# Editing a minibinder against a Synechococcales cAMP phosphodiesterase

The target is a cAMP phosphodiesterase from Synechococcales.

Target sequence: MRPLLVASLLLSPLALPGRAEAAPATREDMTLYTRIAAINVCISRAAKVDFDTAVSIAGETIAQVLKGQHQGQIAQVGTQELSIDELRKGSINSAVIGAVDICPDEVPAEVKTKVQEAIQNNGGG

Starting binder sequence: QSLFEKFSDETLALIFRNSAYYLSEREKNGELTEDERKYLEEIRYFLDRNSSDEKRKKLKKEFDKYEKKILSF

The two are predicted to dock like this:
């Protein structure tokens, strides 16, 4: 295909593309994304989607945002690009924690217990 | 709050497009429960531009309920 945008850059060397490079996800972004994932779980569970399926869908959704809009980078973690599998795992964990907070009645009791134990054993980590 | 308002329609579409994809793949393998099949049908109505606003209301209502909890969080 024709590299018309590249040719434009070569003709105007001082007019470097001002398009924003994807920045790592900020703390505020991650707070928002965690809440979005929790909403997704809650809606799915209200519709009686299996819990494991609900958290997998929610985690995939956030992982795709992190990969596509933030180059797989999370500022709180550092500048390394996280793999899609790492993003999925972290996003699922965040979705579970958020769902316990927002819609505890939609979360299996065993899962709630494990989340509460993890919080107490790790200082709320 | 402007970021979350910016994302409300886009976020809803993202949630439901990915849910439809995942559930459709499971449907091809015969792995959906009856409730999950009904949910996939509701999502498809929501994503279909020609469907009535009445059929979309259920999912919009669920989203709005939890979005309000999130904004107060």
């Amino acid at each position: 295909m024709r590299p018309l945008l590249v040719a434009s850059l070569l003709l105007s060397p001082l007019a470097l593309p001002g398009r924003a490079e994807a920045a790592p996800a900020t703390r505020e972004d991650m707070t928002l994304y965690t809440r979005i994932a929790a909403i997704n779980v809650c809606i799915s569970r209200a519709a009686k989607v299996d819990f494991d399926t609900a958290v997998s869908i929610a985690g995939e959704t956030i992982a795709q945002v992190l990969k596509g809009q933030h180059q797989g980078q999370i500022a709180q973690v550092g500048t390394q690009e996280l793999s899609i599998d790492e993003l999925r795992k972290g996003s699922i964990n965040s979705a579970v924690i958020g769902a316990v907070d927002i819609c505890p009645d939609e979360v299996p009791a065993e899962v709630k217990t494990k989340v509460q134990e993890a919080i107490q054993n790790n200082g709320g980590g | 709050q402007s970021l979350f308002e910016k994302f409300s329609d886009e976020t809803l579409a993202l949630i439901f497009r990915n849910s439809a994809y995942y559930l459709s793949e499971r449907e091809k393998n015969g792995e959906l429960t009856e409730d999950e099949r009904k949910y996939l049908e509701e999502i498809r109505y929501f994503l279909d531009r020609n469907s009535s606003d009445e059929k979309r209301k259920k999912l919009k209502k669920e989203f709005d309920k939890y979005e309000k909890k999130i904004l107060s969080f």

Every structure and binding outcome here comes from computation, not experiment.

## F to D at position 63 and I to P at position 70

This mutant underperforms the starting binder in silico, so that design remains the baseline. Binder F63 lies against target I39 and I43, and binder I70 against target R35, I39 and I102. Neither replacement holds a contact, and the binder shifts. Aspartate suits a hydrophobic patch poorly and proline can distort helix 3, so either could be responsible.

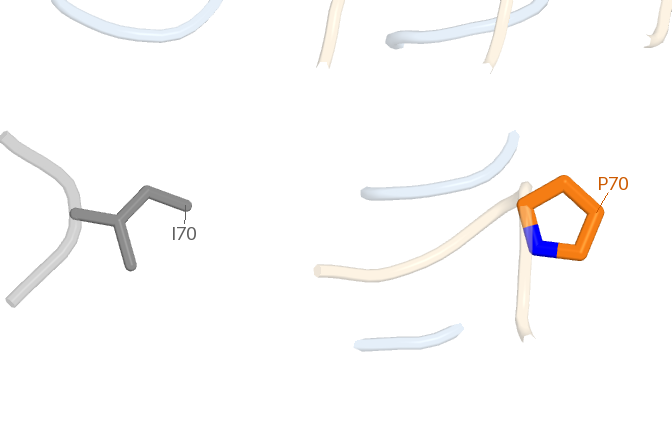
I to P at position 70, with the old binder overlaid on the new pose; old side chains are gray, new ones orange and target residues, when near enough to appear, blue. Here and below, any dashes link polar atoms that lie close in one sampled model; the text goes by what most predictions agree on, which may be fewer bonds.

## D to N at position 35 and F to W at position 73

The pair is expected to enhance affinity, and both edits join the baseline. Binder residue 35 rests against target K48 before and after. Binder F73 meets target R35 and D101, while the larger tryptophan also reaches target G98 and I102 and hydrogen bonds to D101. That wider reach may help, although this mutant cannot separate the edits.

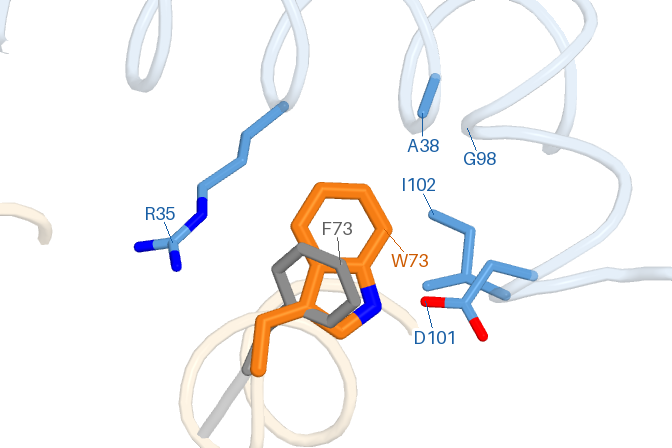
F to W at position 73, with target R35, G98, D101 and I102.

## T to A at position 11

The mutant outperforms the baseline in silico by a wide margin and replaces it. Both side chains contact target I36 from binder helix 1, so no new partner explains the gain. Alanine favors helices and removes a hydroxyl from beside a hydrophobic residue, which plausibly improves the fit.

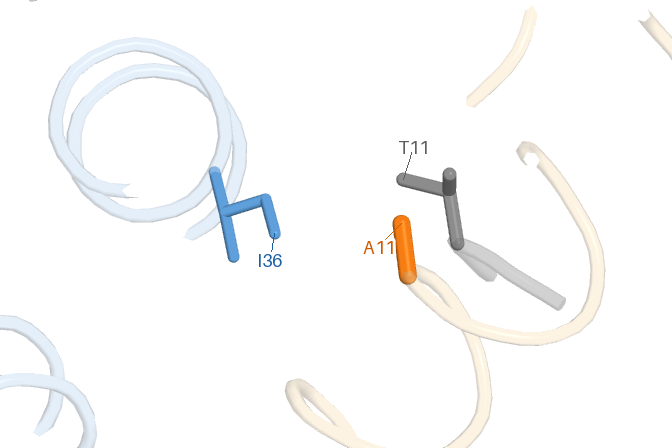
T to A at position 11, with target I36.

## L to Q at position 59

This edit is expected to reduce affinity sharply and is dropped. Neither residue steadily touches the target, yet binder E62 loses target I43 and binder Y66 loses target I39. The leucine may support helix 3 from within the binder, a role that polar glutamine would fill poorly.

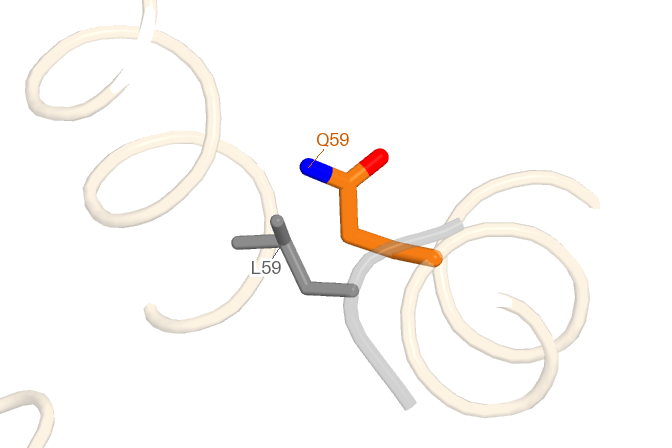
L to Q at position 59, with the old binder overlaid on the new pose and no target residue near enough to draw.

## E to I at position 62, E to A at position 67 and I to A at position 70

Together these edits outperform the baseline in silico and are carried forward. Binder I62 keeps the glutamate's contact with target I43, probably as a better hydrophobic match. Binder residue 67 only grazes target I39 in either form. Binder A70 retains target I39 and I102 but gives up R35.

The gain comes despite binder Y66 leaving target I102 and binder K69 losing its hydrogen bond to that residue's backbone. No single edit can be credited.

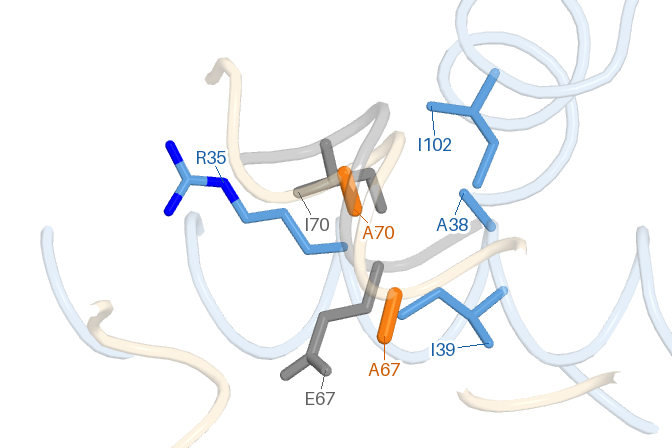
I to A at position 70 and E to A at position 67, with target R35, I39 and I102.

## F to Y at position 4, I to V at position 15 and N to H at position 18

The combination is expected to reduce affinity, so the baseline stands. Binder I15 spans target I36, I39 and N40, whereas the shorter valine reaches only N40. Binder residue 4 has no stable contact either way, and residue 18 stays against target T61. Lost hydrophobic packing at position 15 is a likely cause, though the other edits may contribute.

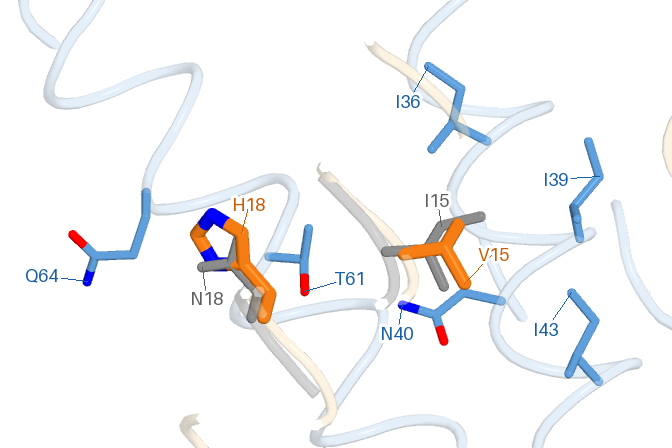
I to V at position 15 and N to H at position 18, with target I36, I39, N40 and T61.

## R to K at position 56 and W to F at position 73

Predicted affinity is about unchanged, and neither edit is kept. Binder residue 56 stays off the interface. Binder F73 retains target R35 but loses the tryptophan's contacts with target G98, D101 and I102, including the hydrogen bond. Those interactions apparently matter less than the structure suggests.

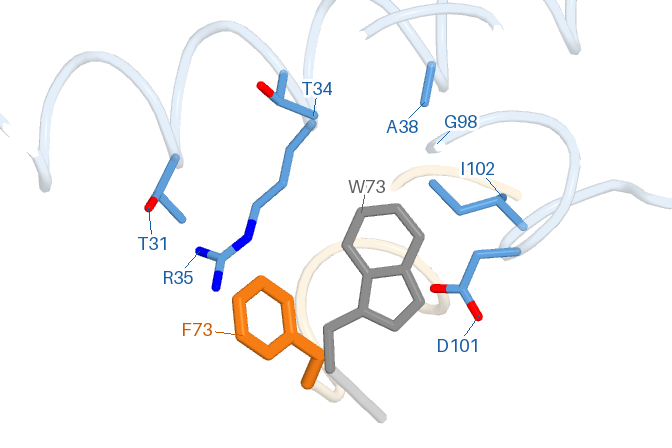
W to F at position 73, with target R35, G98, D101 and I102.

## E to K at position 10 and N to G at position 18

This mutant outperforms the baseline in silico and takes its place. Binder K10 brushes target L32, where glutamate has no lasting contact, and binder G18 only skims target T61, which asparagine presses against. Meanwhile binder F7 gains target R35 and binder I15 gains target I43. Removing a side chain may let helix 1 settle closer, though the charge reversal could also help.

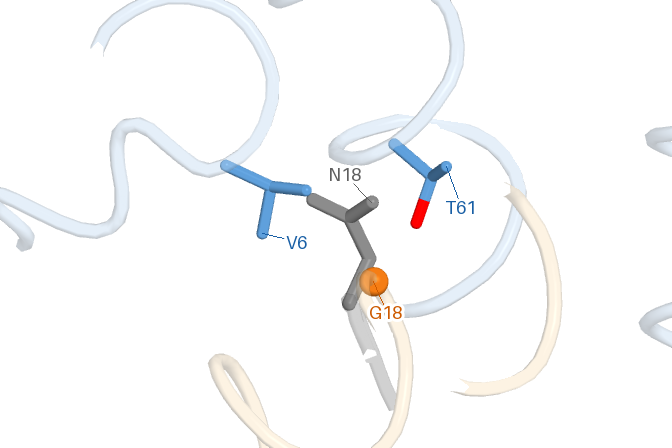
N to G at position 18, with target V6 and T61.

## E to S at position 25 and F to I at position 63

These edits are expected to reduce affinity and are discarded. Binder residue 25 has no steady partner in either form. Binder F63 covers target I39 and I43, but isoleucine scarcely reaches I43. Other contacts rearrange: binder Y66, for example, leaves target I39 and hydrogen bonds to target E106, while binder I15 loses target I43. Position 63 seems to need the ring's reach as well as hydrophobicity.

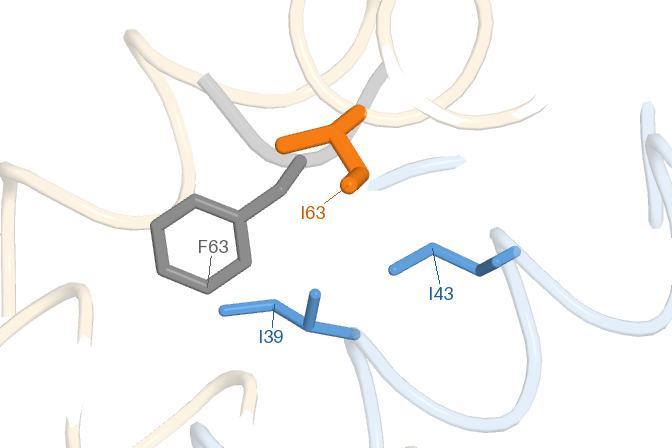
F to I at position 63, with target I39 and I43.

## G to V at position 18

In silico, this mutant underperforms the baseline badly, so glycine stays. Valine contacts target E60 and T61, more than glycine does. However, binder F7 loses target R35, binder I15 loses target I43, and binder S19 loses its hydrogen bond to target N40. The branched side chain probably props helix 1 away, gaining local contact at the expense of the wider interface.

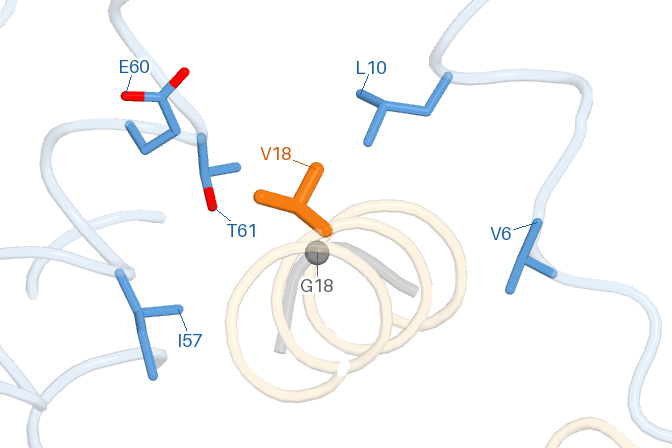
G to V at position 18, with target I57, E60 and T61.

## I to K at position 15 and R to Q at position 17

The pair is expected to reduce affinity greatly and is rejected. The mutant cannot be placed reliably on the target, so its contacts are unknown. In the baseline, binder R17 has no stable partner, while binder I15 nestles among target I36, I39, N40 and I43. Burying a charge in that largely hydrophobic site is the likelier problem.

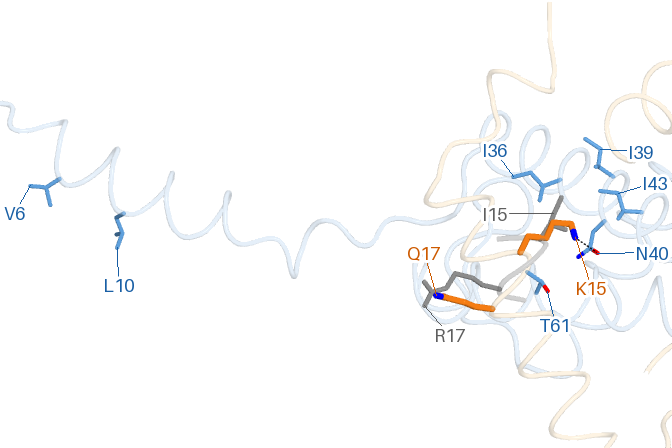
I to K at position 15 and R to Q at position 17, with target I36, I39, N40 and I43.

## Y to K at position 21 and N to D at position 35

The mutant roughly matches the baseline in silico and is not adopted. Lysine gives up binder Y21's contact with target V6. Binder D35 still leans on target K48 but lacks the asparagine's hydrogen bond to its backbone. Both lost interactions appear dispensable.

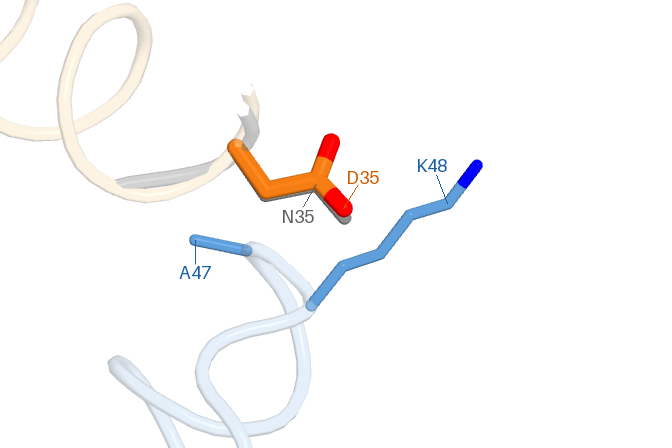
N to D at position 35, with target A47 and K48.

## Y to V at position 21 and Y to F at position 66

Little change in affinity is expected, and the baseline holds. Binder residue 21 again loses target V6. Binder Y66 touches target I39, C42 and C103; phenylalanine keeps both cysteines and trades I39 for I43 and I102. The aromatic ring seems sufficient without its hydroxyl.

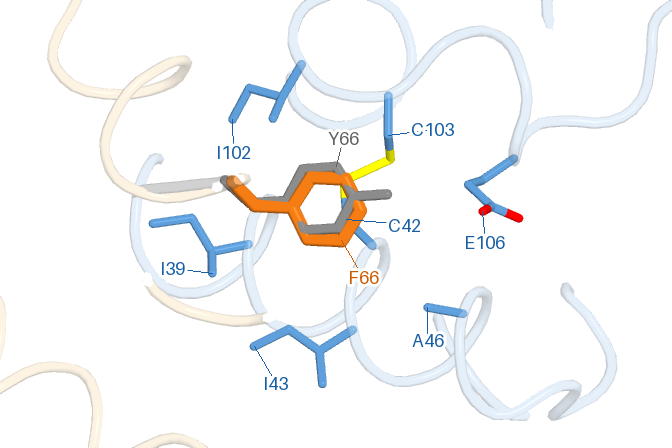
Y to F at position 66, with target I39, C42, I43, I102 and C103.

## F to M at position 7, Y to M at position 22 and E to Y at position 25

This mutant underperforms in silico and is set aside. Binder F7 covers target L32, R35, I36 and I39, but methionine keeps only L32. Binder M22 holds target I57 and E60 while losing the tyrosine's contact with S56, and binder residue 25 remains unengaged. Flexible chains probably replace broad rings poorly here, although the edits are not tested separately.

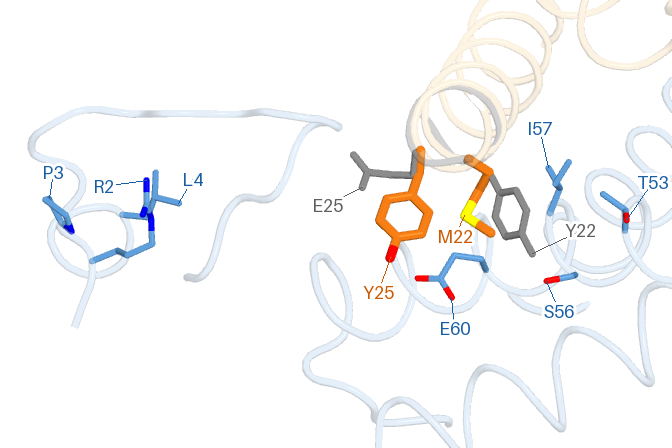
Y to M at position 22 and E to Y at position 25, with target T53, S56, I57 and E60.

## N to D at position 35

Alone, this edit leaves predicted affinity about the same, and the baseline keeps asparagine. Contact with target K48 persists, while the hydrogen bond to its backbone disappears. Either that bond is worth little or aspartate's attraction to the lysine compensates.

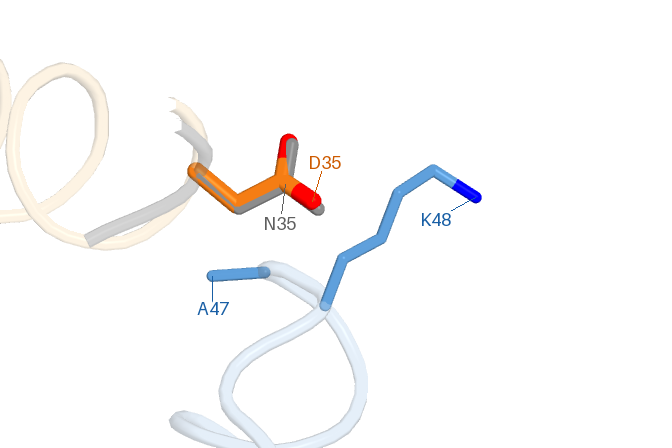
N to D at position 35, beside target A47 and K48.

## S to L at position 19 and E to H at position 36

These edits are expected to reduce affinity severely, and neither survives. No dependable bound arrangement emerges for the mutant. In the baseline, binder S19 hydrogen bonds to target N40 and binder E36 rests on target V49. Leucine's side chain cannot form that bond and may crowd the site, but the histidine could share the blame.

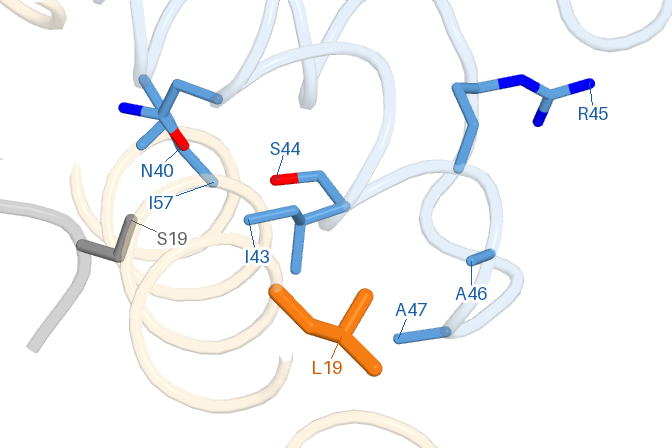
S to L at position 19, with the mutant overlaid on the baseline pose beside target N40, I43, S44 and I57.

## K to E at position 6, S to H at position 19 and I to L at position 62

The mutant underperforms the baseline in silico and is dropped. Binder residue 6 stays unengaged. Binder H19 preserves the hydrogen bond to target N40 and adds packing against N40 and S44, while binder L62 touches target A46 as well as I43. Yet binder I15 loses target I43, binder Y22 loses target S56, and binder N35 loses its bond to target K48. Extra bulk at position 19 may displace these other contacts.

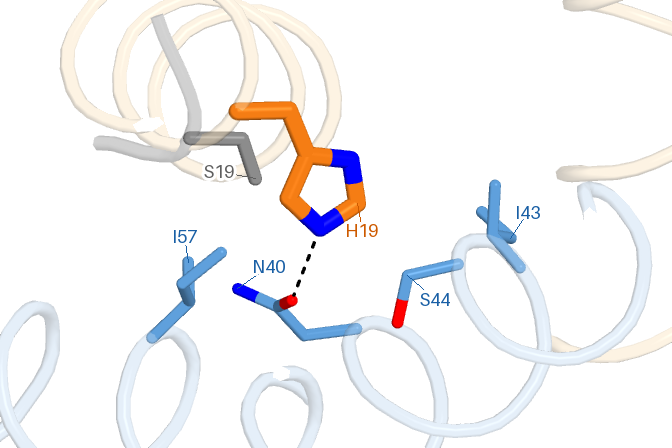
S to H at position 19, with target N40, I43, S44 and I57.

## R to Y at position 17

This mutant performs on a par with the baseline in silico, so arginine remains. Neither side chain holds a target contact. Binder E36 gains a hydrogen bond to target T53 without evident benefit.

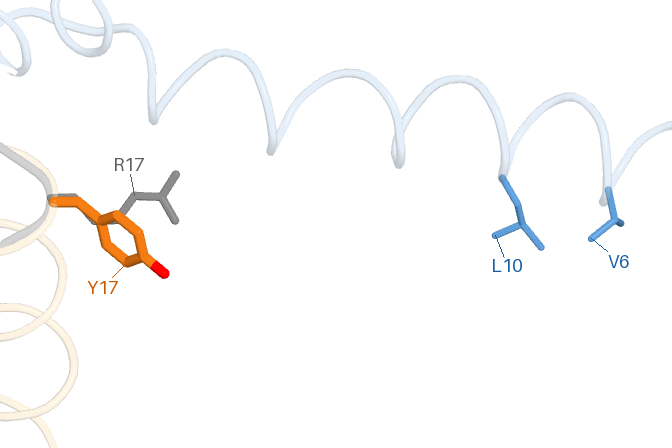
R to Y at position 17, with target V6 and L10.

## The resulting design

The best design overall is the baseline reached with E to K at position 10 and N to G at position 18. It also carries A11, N35, I62, A67, A70 and W73. It far outperforms the starting binder in silico, and its interface is predicted with confidence.

Final binder sequence: QSLFEKFSDKALALIFRGSAYYLSEREKNGELTENERKYLEEIRYFLDRNSSDEKRKKLKKIFDKYAKKALSW

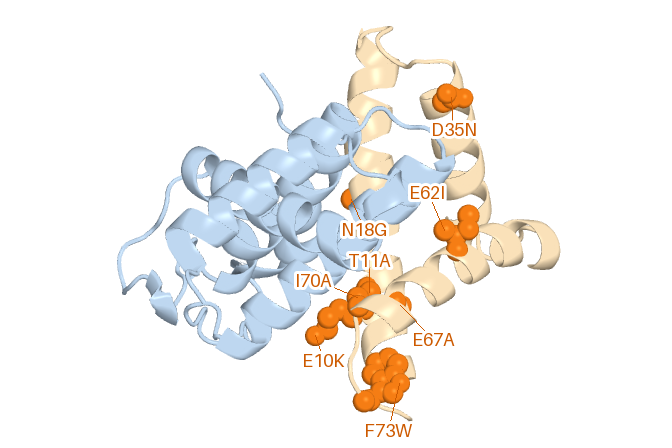
The whole final complex, with the target pale blue, the binder pale orange and side chains that differ from the start as orange spheres.

## What this target wants from a binder

The predictions favor hydrophobic coverage of target I36, I39 and I43. On the binder, that means phenylalanine at positions 7 and 63, isoleucine at 15 and 62, and either tyrosine or phenylalanine at 66. Binder Y22 extends the interface to target I57, and the unedited binder Y39 reaches target A47 and V49.

They also favor small side chains where helix 1 approaches the target: alanine at binder position 11, glycine at 18, and serine at 19 to hydrogen bond with target N40. Binder positions 17, 21, 35 and 73 appear more tolerant.

The modelled outcomes argue against bulk at binder positions 18 and 19, charged or shorter side chains at 15 and 63, proline in helix 3, and a polar replacement for L59, even though it has no steady target contact. An added contact seems worthwhile only when the rest of the hydrophobic interface stays seated.